Mutating a minibinder against a GIY-YIG nuclease

The target is a GIY-YIG nuclease family protein from Eubacteriales.

Target sequence: MDKSRKKELQMEYKLRKPDMGVFAISCSGNGKHYVGYAQDLKGKMNGHYFKVSSGFHPNRRMLADWKEYGEQAFEMKVLEQLPYDEKEENKMDYTKELQELQLKWISKLEKAEEL

Starting binder sequence: MSRLDELEEALRRVMEAMAADGGDFKALSRANRELIRVIKKYPFSEDELKAVFEKVKSDFPEFAGEFADMFENILYVMREAQQ

The two are predicted to dock like this:
Amino acid sequence: MDKSRKKELQMEYKLRKPDMGVFAISCSGNGKHYVGYAQDLKGKMNGHYFKVSSGFHPNRRMLADWKEYGEQAFEMKVLEQLPYDEKEENKMDYTKELQELQLKWISKLEKAEEL
Amino acid sequence: MSRLDELEEALRRVMEAMAADGGDFKALSRANRELIRVIKKYPFSEDELKAVFEKVKSDFPEFAGEFADMFENILYVMREAQQ
């Protein structure tokens, strides 16, 4: 195996294990929390905020709050990271675990809903 | 500064904000707002976006997995702005 190819494979492996978990986009104007989950927290959090700040996000309730209260009222925060299962190194899909964690946070927070 | 240079700079500021340690989401939000402004300001083709996007991607390999979603978000905003 060529050394250059080996480095590429190691880089791809590291890039395939982003932080995962549950996050909130929160509006201080009405106290609402829009709770989402992702196997790639940074990418998905940025993608959601990019869409809402462009005026085209599919979550119509959050978009309406954005238009009413403005960007200065909004904050995005990681609520909880979900660790990878070290015993199942080949596991690639954590959707069920992430959805369970999302529901836990929605039930815990006042004025929370699915993103 | 050319419109392609403005696009590249705005995209790099987003990537730099994503790479920064800490929880200053407001810096990331400001960078995203600037990128959206540039996309709406100028008529870019999809090929121009792709070329700039691939150039920036090569400098941020730790985010290679995120670039597909980011590109689709940018295309979505551009297409909506052209209607």

None of these binders has been made or tested, and all structures and binding effects are predictions.

Problem: How does mutating the binder from N to A at position 32 affect predicted binding?

Solution: The variant is a far better predicted binder and becomes the baseline for further mutation. This helix 2 position gives up a hydrogen bond to target N46 but still rests against target F50. The binder shifts, bringing its M18 onto that ring too, so the small nonpolar side chain may let the helices settle more favorably.

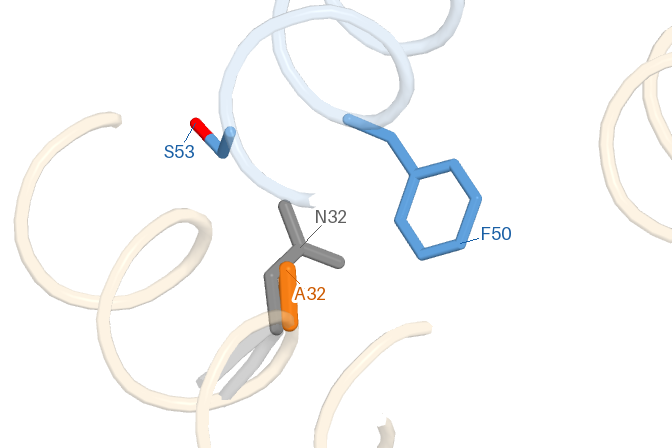
N to A at position 32 beside target F50 and S53, with the old binder overlaid on the new pose (old side chain gray, new orange, target blue). Only one of the repeated predictions is pictured each time, with dashes for its possible hydrogen bonds; the description keeps to bonds found in a majority of the models.

Problem: What follows from A to D at position 20 and R to S at position 33?

Solution: This is a much poorer predicted binder, so the baseline stands. Loop position 20 only grazes target K42 either way, while position 33 in helix 2 loses its salt bridge to target E71. That lost charge pair is a plausible cause, though neither mutation is tried alone.

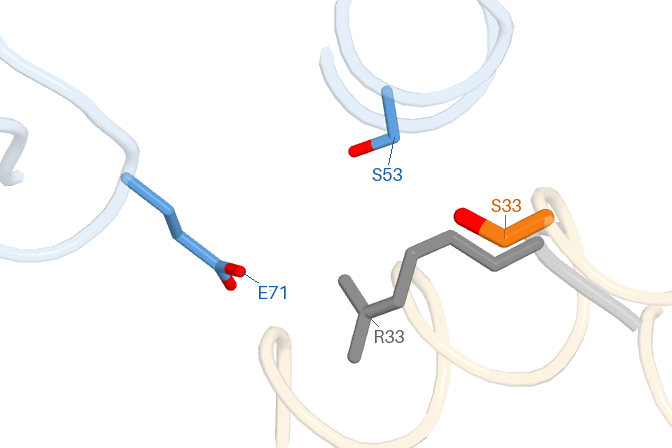
R to S at position 33, with target S53 and E71.

Problem: What about A to N at position 20 with E to D at position 62?

Solution: The pair makes a poorer predicted binder and is dropped. Position 20 still just brushes target K42. The binder's loop residue E62 lies against target Y13 and forms a salt bridge with target K42, whereas D holds neither, perhaps because it is one carbon shorter.

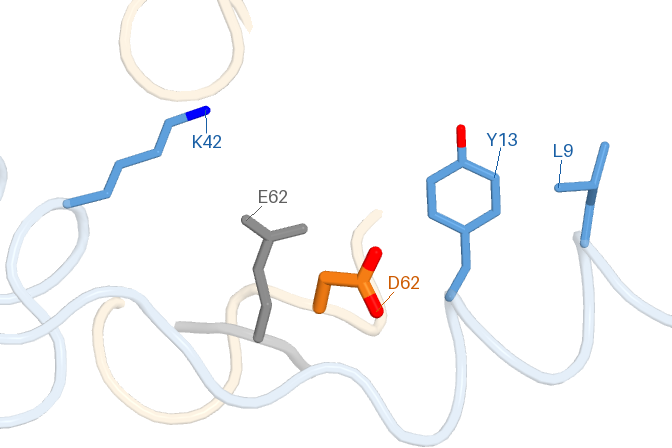
E to D at position 62, near target L9, Y13 and K42.

Problem: How does helix 2 respond to F to M at position 25 and K to V at position 26?

Solution: A much poorer predicted binder results, and the baseline stays. M retains the ring's contacts with target Y49 and M76 but misses target N46. V loses a glancing contact with target E71 and removes a positive charge near it. Either change could contribute.

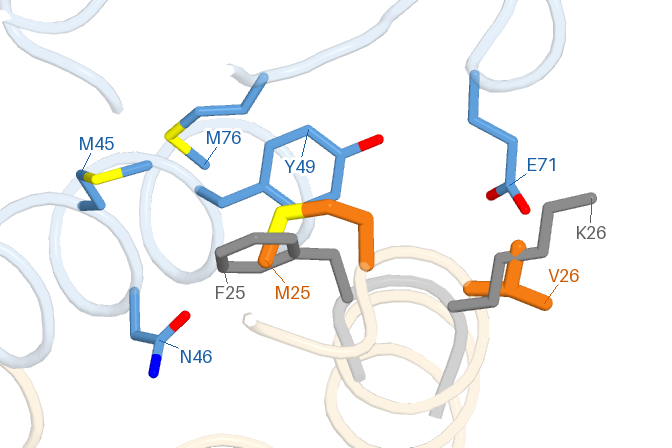
F to M at position 25 and K to V at position 26, with target N46, Y49, E71 and M76.

Problem: What comes of I to W at position 36 and Y to F at position 76?

Solution: The variant is a far poorer predicted binder and is discarded. In helix 2, W keeps the contact with target S54 and adds target F50, while position 76 in helix 4 stays on target F56. Binder V14 and M18 lose target F50, suggesting that the bulky W displaces other packing, though the missing hydroxyl at 76 may also matter.

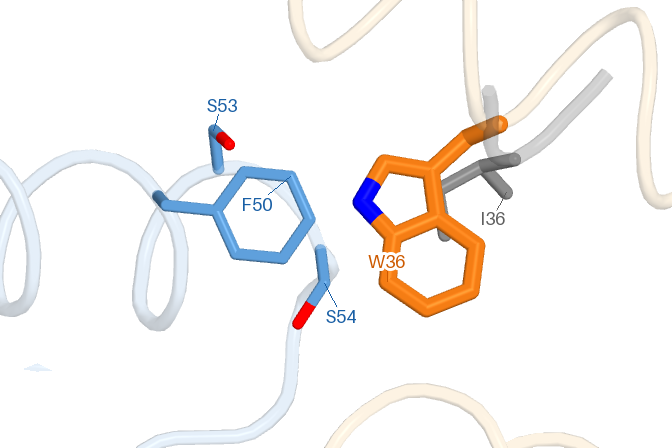
I to W at position 36, beside target F50, S53 and S54.

Problem: Helix 4 receives I to V at position 74 and Y to W at position 76. How does it fare?

Solution: It yields a much poorer predicted binder, leaving the baseline unchanged. The shorter V no longer reaches target F50, although W preserves the contact with target F56. Binder E66 also loses its salt bridge to target K44. The two mutations' shares cannot be separated.

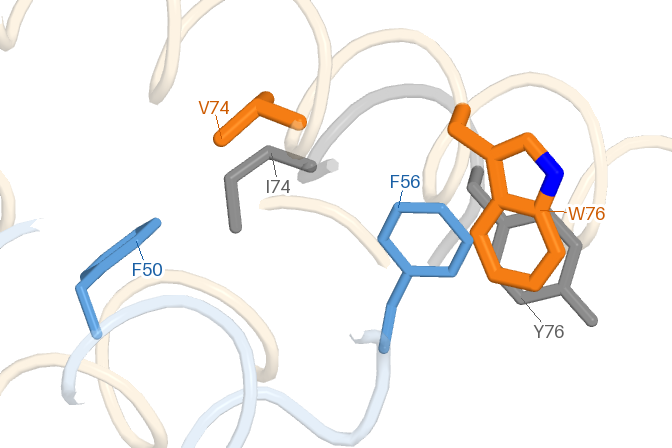
I to V at position 74 and Y to W at position 76, with target F50 and F56.

Problem: What happens with A to Y at position 20 and E to D at position 62?

Solution: The result is a far poorer predicted binder and is set aside. Where A skims target K42, Y lies against target M1, K6, L9 and Q10, hydrogen bonding to the last. Position 62 trades target Y13 and K42 for target K14. Backbone hydrogen bonds to target K42 and N46 disappear, and the new contacts apparently fail to compensate.

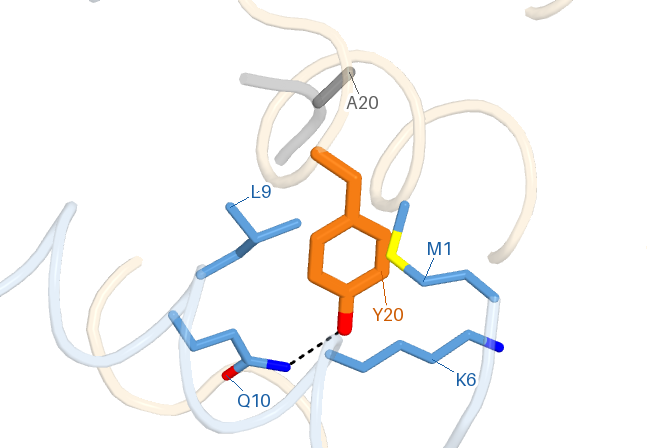
A to Y at position 20 near target M1, K6, L9 and Q10, with the old binder overlaid on the new pose.

Problem: How do A to D at position 32 and E to D at position 66 compare with the baseline?

Solution: They give a much poorer predicted binder and are dropped. The variant cannot be placed reliably on the target, so its contacts are unknown. In the baseline, A32 touches target F50, and E66 in helix 4 pairs with target K44. Burying a charge against a ring or shortening a salt bridge partner could each be costly.

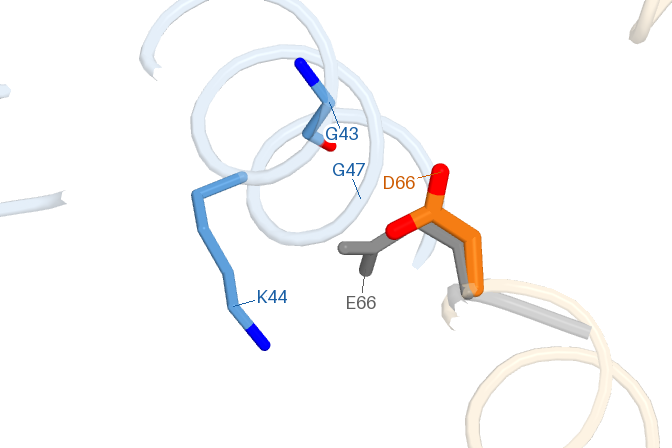
E to D at position 66 near target G43, K44 and G47, with the variant overlaid on the earlier pose.

Problem: What is the effect of D to P at position 21 and G to L at position 23?

Solution: This variant is a better predicted binder, and both mutations join the baseline. Neither original loop residue has a lasting target contact. Now L nestles against target K42 and M45, P grazes that lysine, and binder A20 gains a backbone hydrogen bond to it. Added nonpolar packing and a stiffer loop may both help.

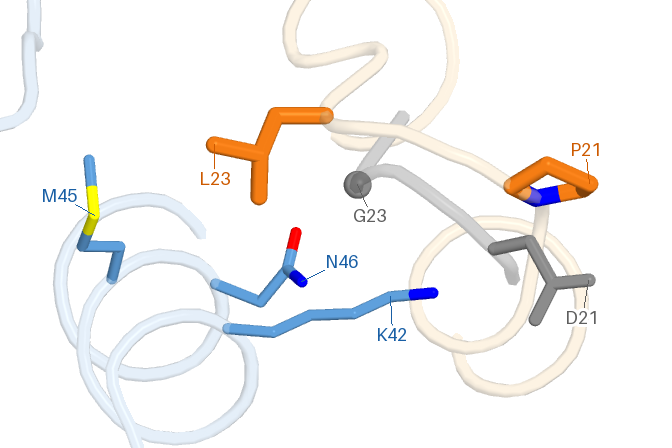
D to P at position 21 and G to L at position 23, with target K42, M45 and N46.

Problem: What does N to D at position 73 do?

Solution: It produces a far poorer predicted binder, so N stays. From helix 4, N hydrogen bonds to target S54 and to the backbone of target K51 and F56. D gains a salt bridge to target K51 but loses those bonds, probably because an amide can donate hydrogen bonds and a carboxylate cannot.

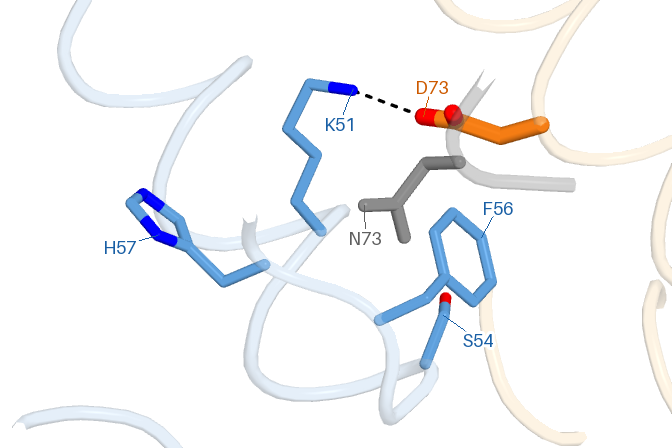
N to D at position 73, among target K51, S54, F56 and H57.

Problem: How do K to D at position 40 and A to H at position 81 fare?

Solution: Together they make a better predicted binder, the new baseline. Neither position, in helices 2 and 4 respectively, holds a target contact before or after. Binder A32 newly touches target S53, but the contacts do not clearly explain the gain.

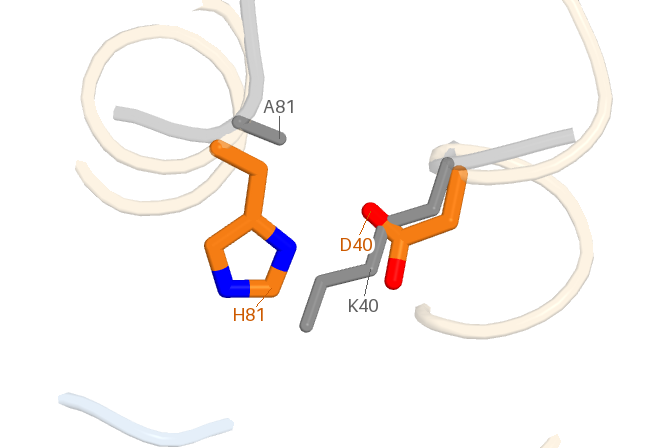
K to D at position 40 and A to H at position 81, with no target residue near enough to draw.

Problem: What follows from I to K at position 36?

Solution: The variant is a much poorer predicted binder and is discarded. I sits against target S54, whereas K hardly reaches it, and binder N73 loses its hydrogen bond to that serine. A compact nonpolar side chain seems to fit better than a long charged one.

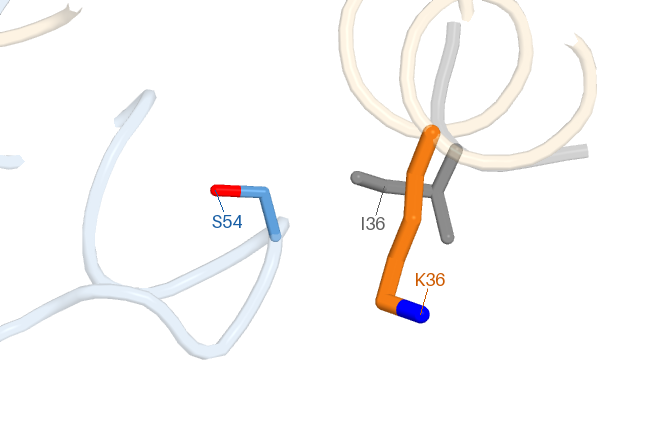
I to K at position 36, beside target S54.

Problem: What about L to E at position 35?

Solution: A far poorer predicted binder results, so L remains. In helix 2, L covers part of target F50, which E only skims, and binder L28 loses both target Y49 and F50. A carboxylate is probably ill suited to this aromatic surface.

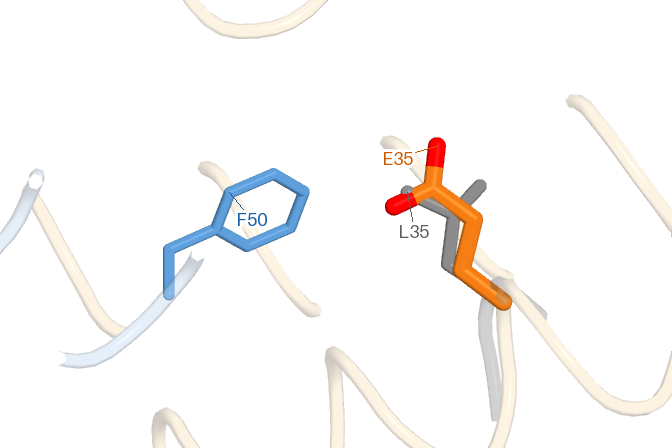
L to E at position 35, beside target F50.

Problem: How does F to L at position 25 compare?

Solution: It is about as good a predicted binder, and the baseline keeps F. L lets go of target M45 and N46 but holds target Y49 and M76, so an aromatic ring appears dispensable. M keeps the same partners in the earlier variant, hinting that its shape or the accompanying mutation at position 26 explains that decline.

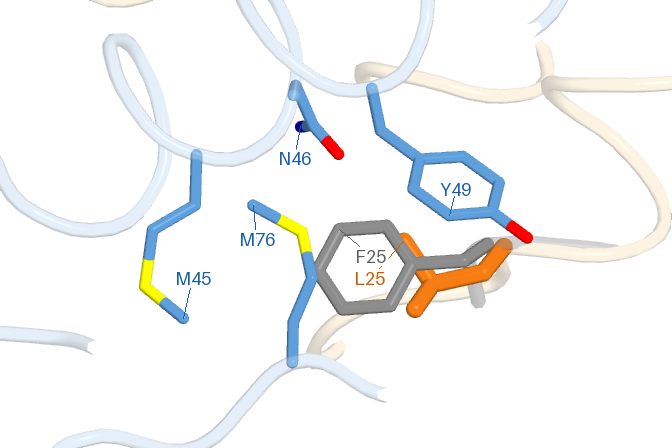
F to L at position 25, with target M45, N46, Y49 and M76.

Problem: What happens with S to D at position 29?

Solution: This is a much poorer predicted binder and is rejected. In helix 2, S hydrogen bonds to target E71, while the variant has no dependable modelled placement. Repulsion between neighboring acids is a reasonable inference.

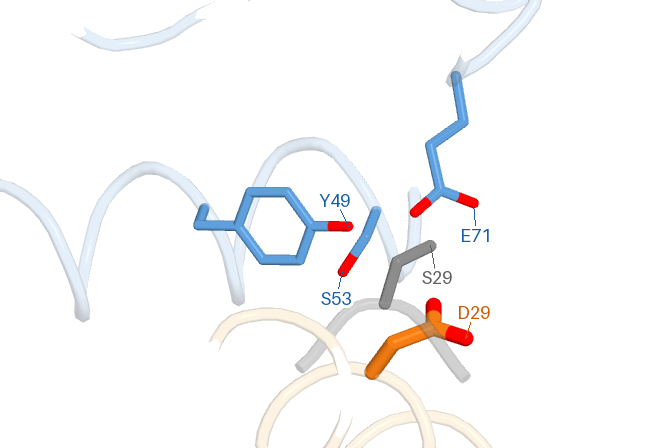
S to D at position 29, near target Y49, S53 and E71.

Problem: What comes of F to G at position 63 and G to F at position 65?

Solution: The variant is a comparable predicted binder, and the baseline stands. Loop position 63 leaves target G43 and just brushes target Y13, while position 65 in helix 4 goes from grazing that tyrosine to a backbone hydrogen bond with it. The binder shifts, and gains and losses seem to cancel.

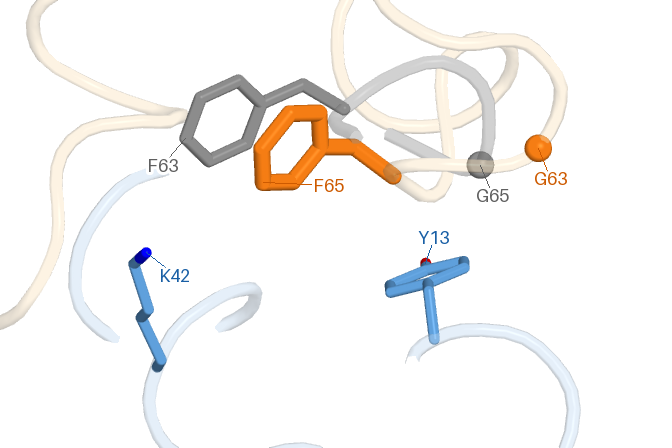
F to G at position 63 and G to F at position 65 near target Y13 and K42, with the old binder overlaid on the new pose.

Problem: What is the effect of R to Q at position 33 and L to E at position 35?

Solution: They make a far poorer predicted binder, and neither is kept. Neutral Q cannot sustain the salt bridge to target E71, and E again has little contact with target F50. The mutation at 35 causes a large drop alone, so the cost at 33 remains uncertain.

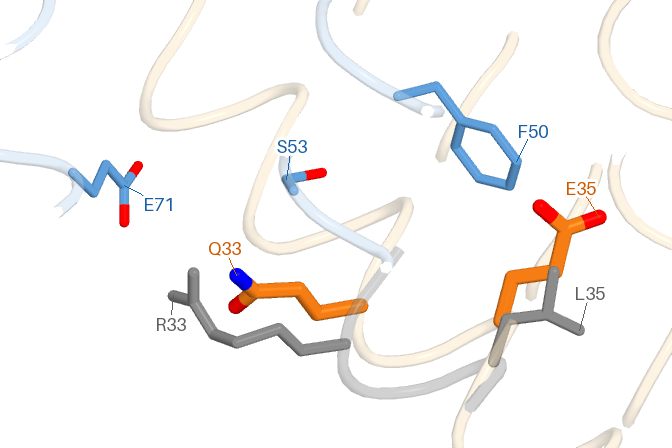
R to Q at position 33 and L to E at position 35, with target F50, S53 and E71.

Problem: How do F to L at position 25 and L to A at position 35 fare?

Solution: The pair gives a poorer predicted binder and is dropped. The binder moves, position 25 retains only target N46 and Y49, and A falls short of target F50. Since the mutation at 25 is roughly neutral alone, lost packing at 35 is the likelier cause.

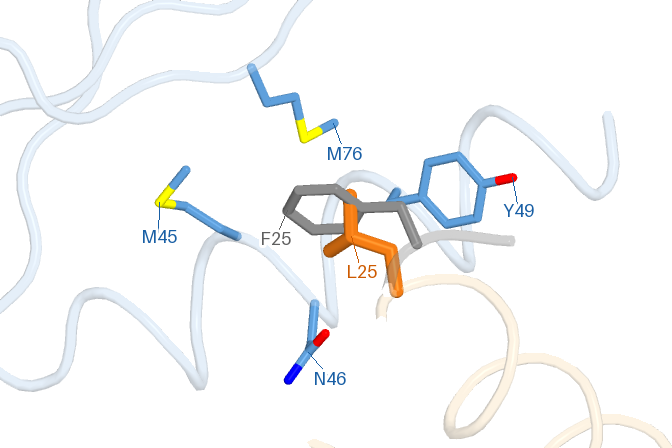
F to L at position 25, beside target M45, N46, Y49 and M76.

Problem: What follows from V to G at position 14 and E to Q at position 66?

Solution: A much poorer predicted binder emerges, so the baseline holds. In helix 1, G abandons target F50 and may weaken the helix. Q loses the packing against target G43 and K44 and the salt bridge to the latter, merely brushing target D40 as the binder shifts. Either mutation could be responsible.

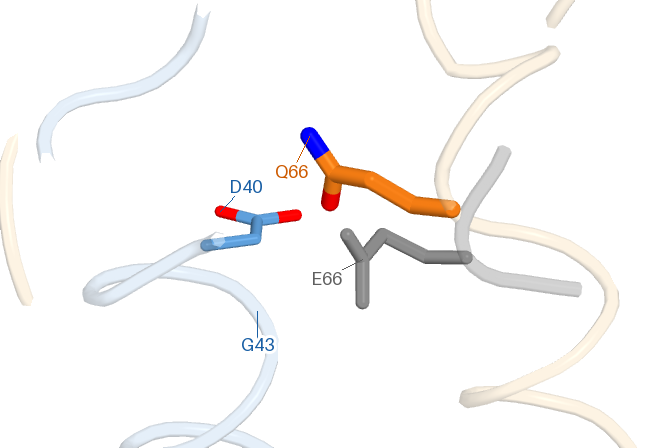
E to Q at position 66 near target D40 and G43, with the old binder overlaid on the new pose.

The best design is a far better predicted binder than the start, with a confidently modelled interface. It carries D to P at position 21, G to L at position 23, N to A at position 32, K to D at position 40 and A to H at position 81.

Final binder sequence: MSRLDELEEALRRVMEAMAAPGLDFKALSRAARELIRVIDKYPFSEDELKAVFEKVKSDFPEFAGEFADMFENILYVMREHQQ

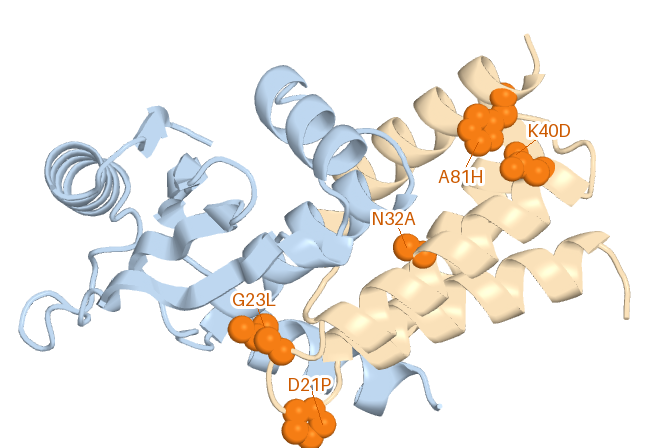
The final complex, with the target pale blue, the binder pale orange and side chains that differ from the start as orange spheres.

The predictions favor nonpolar side chains around target F50, supplied by binder V14, L28, A32, L35, M70 and I74, with position 32 kept small. They accept F or L at position 25 against target Y49 and M76, and favor P21 with L23 beside target K42 and M45. Binder D40 and H81 help as a pair, for unclear reasons.

Around this patch, the favored designs pair binder S29 and R33 with target E71, binder E66 with target K44, and the amide of binder N73 with target S54 and the backbone of target F56. The predictions argue against acids at binder positions 29, 35 and 73, lysine at 36 and, less certainly, a bulky ring at 36 or shortened side chains at 35, 62 and 74.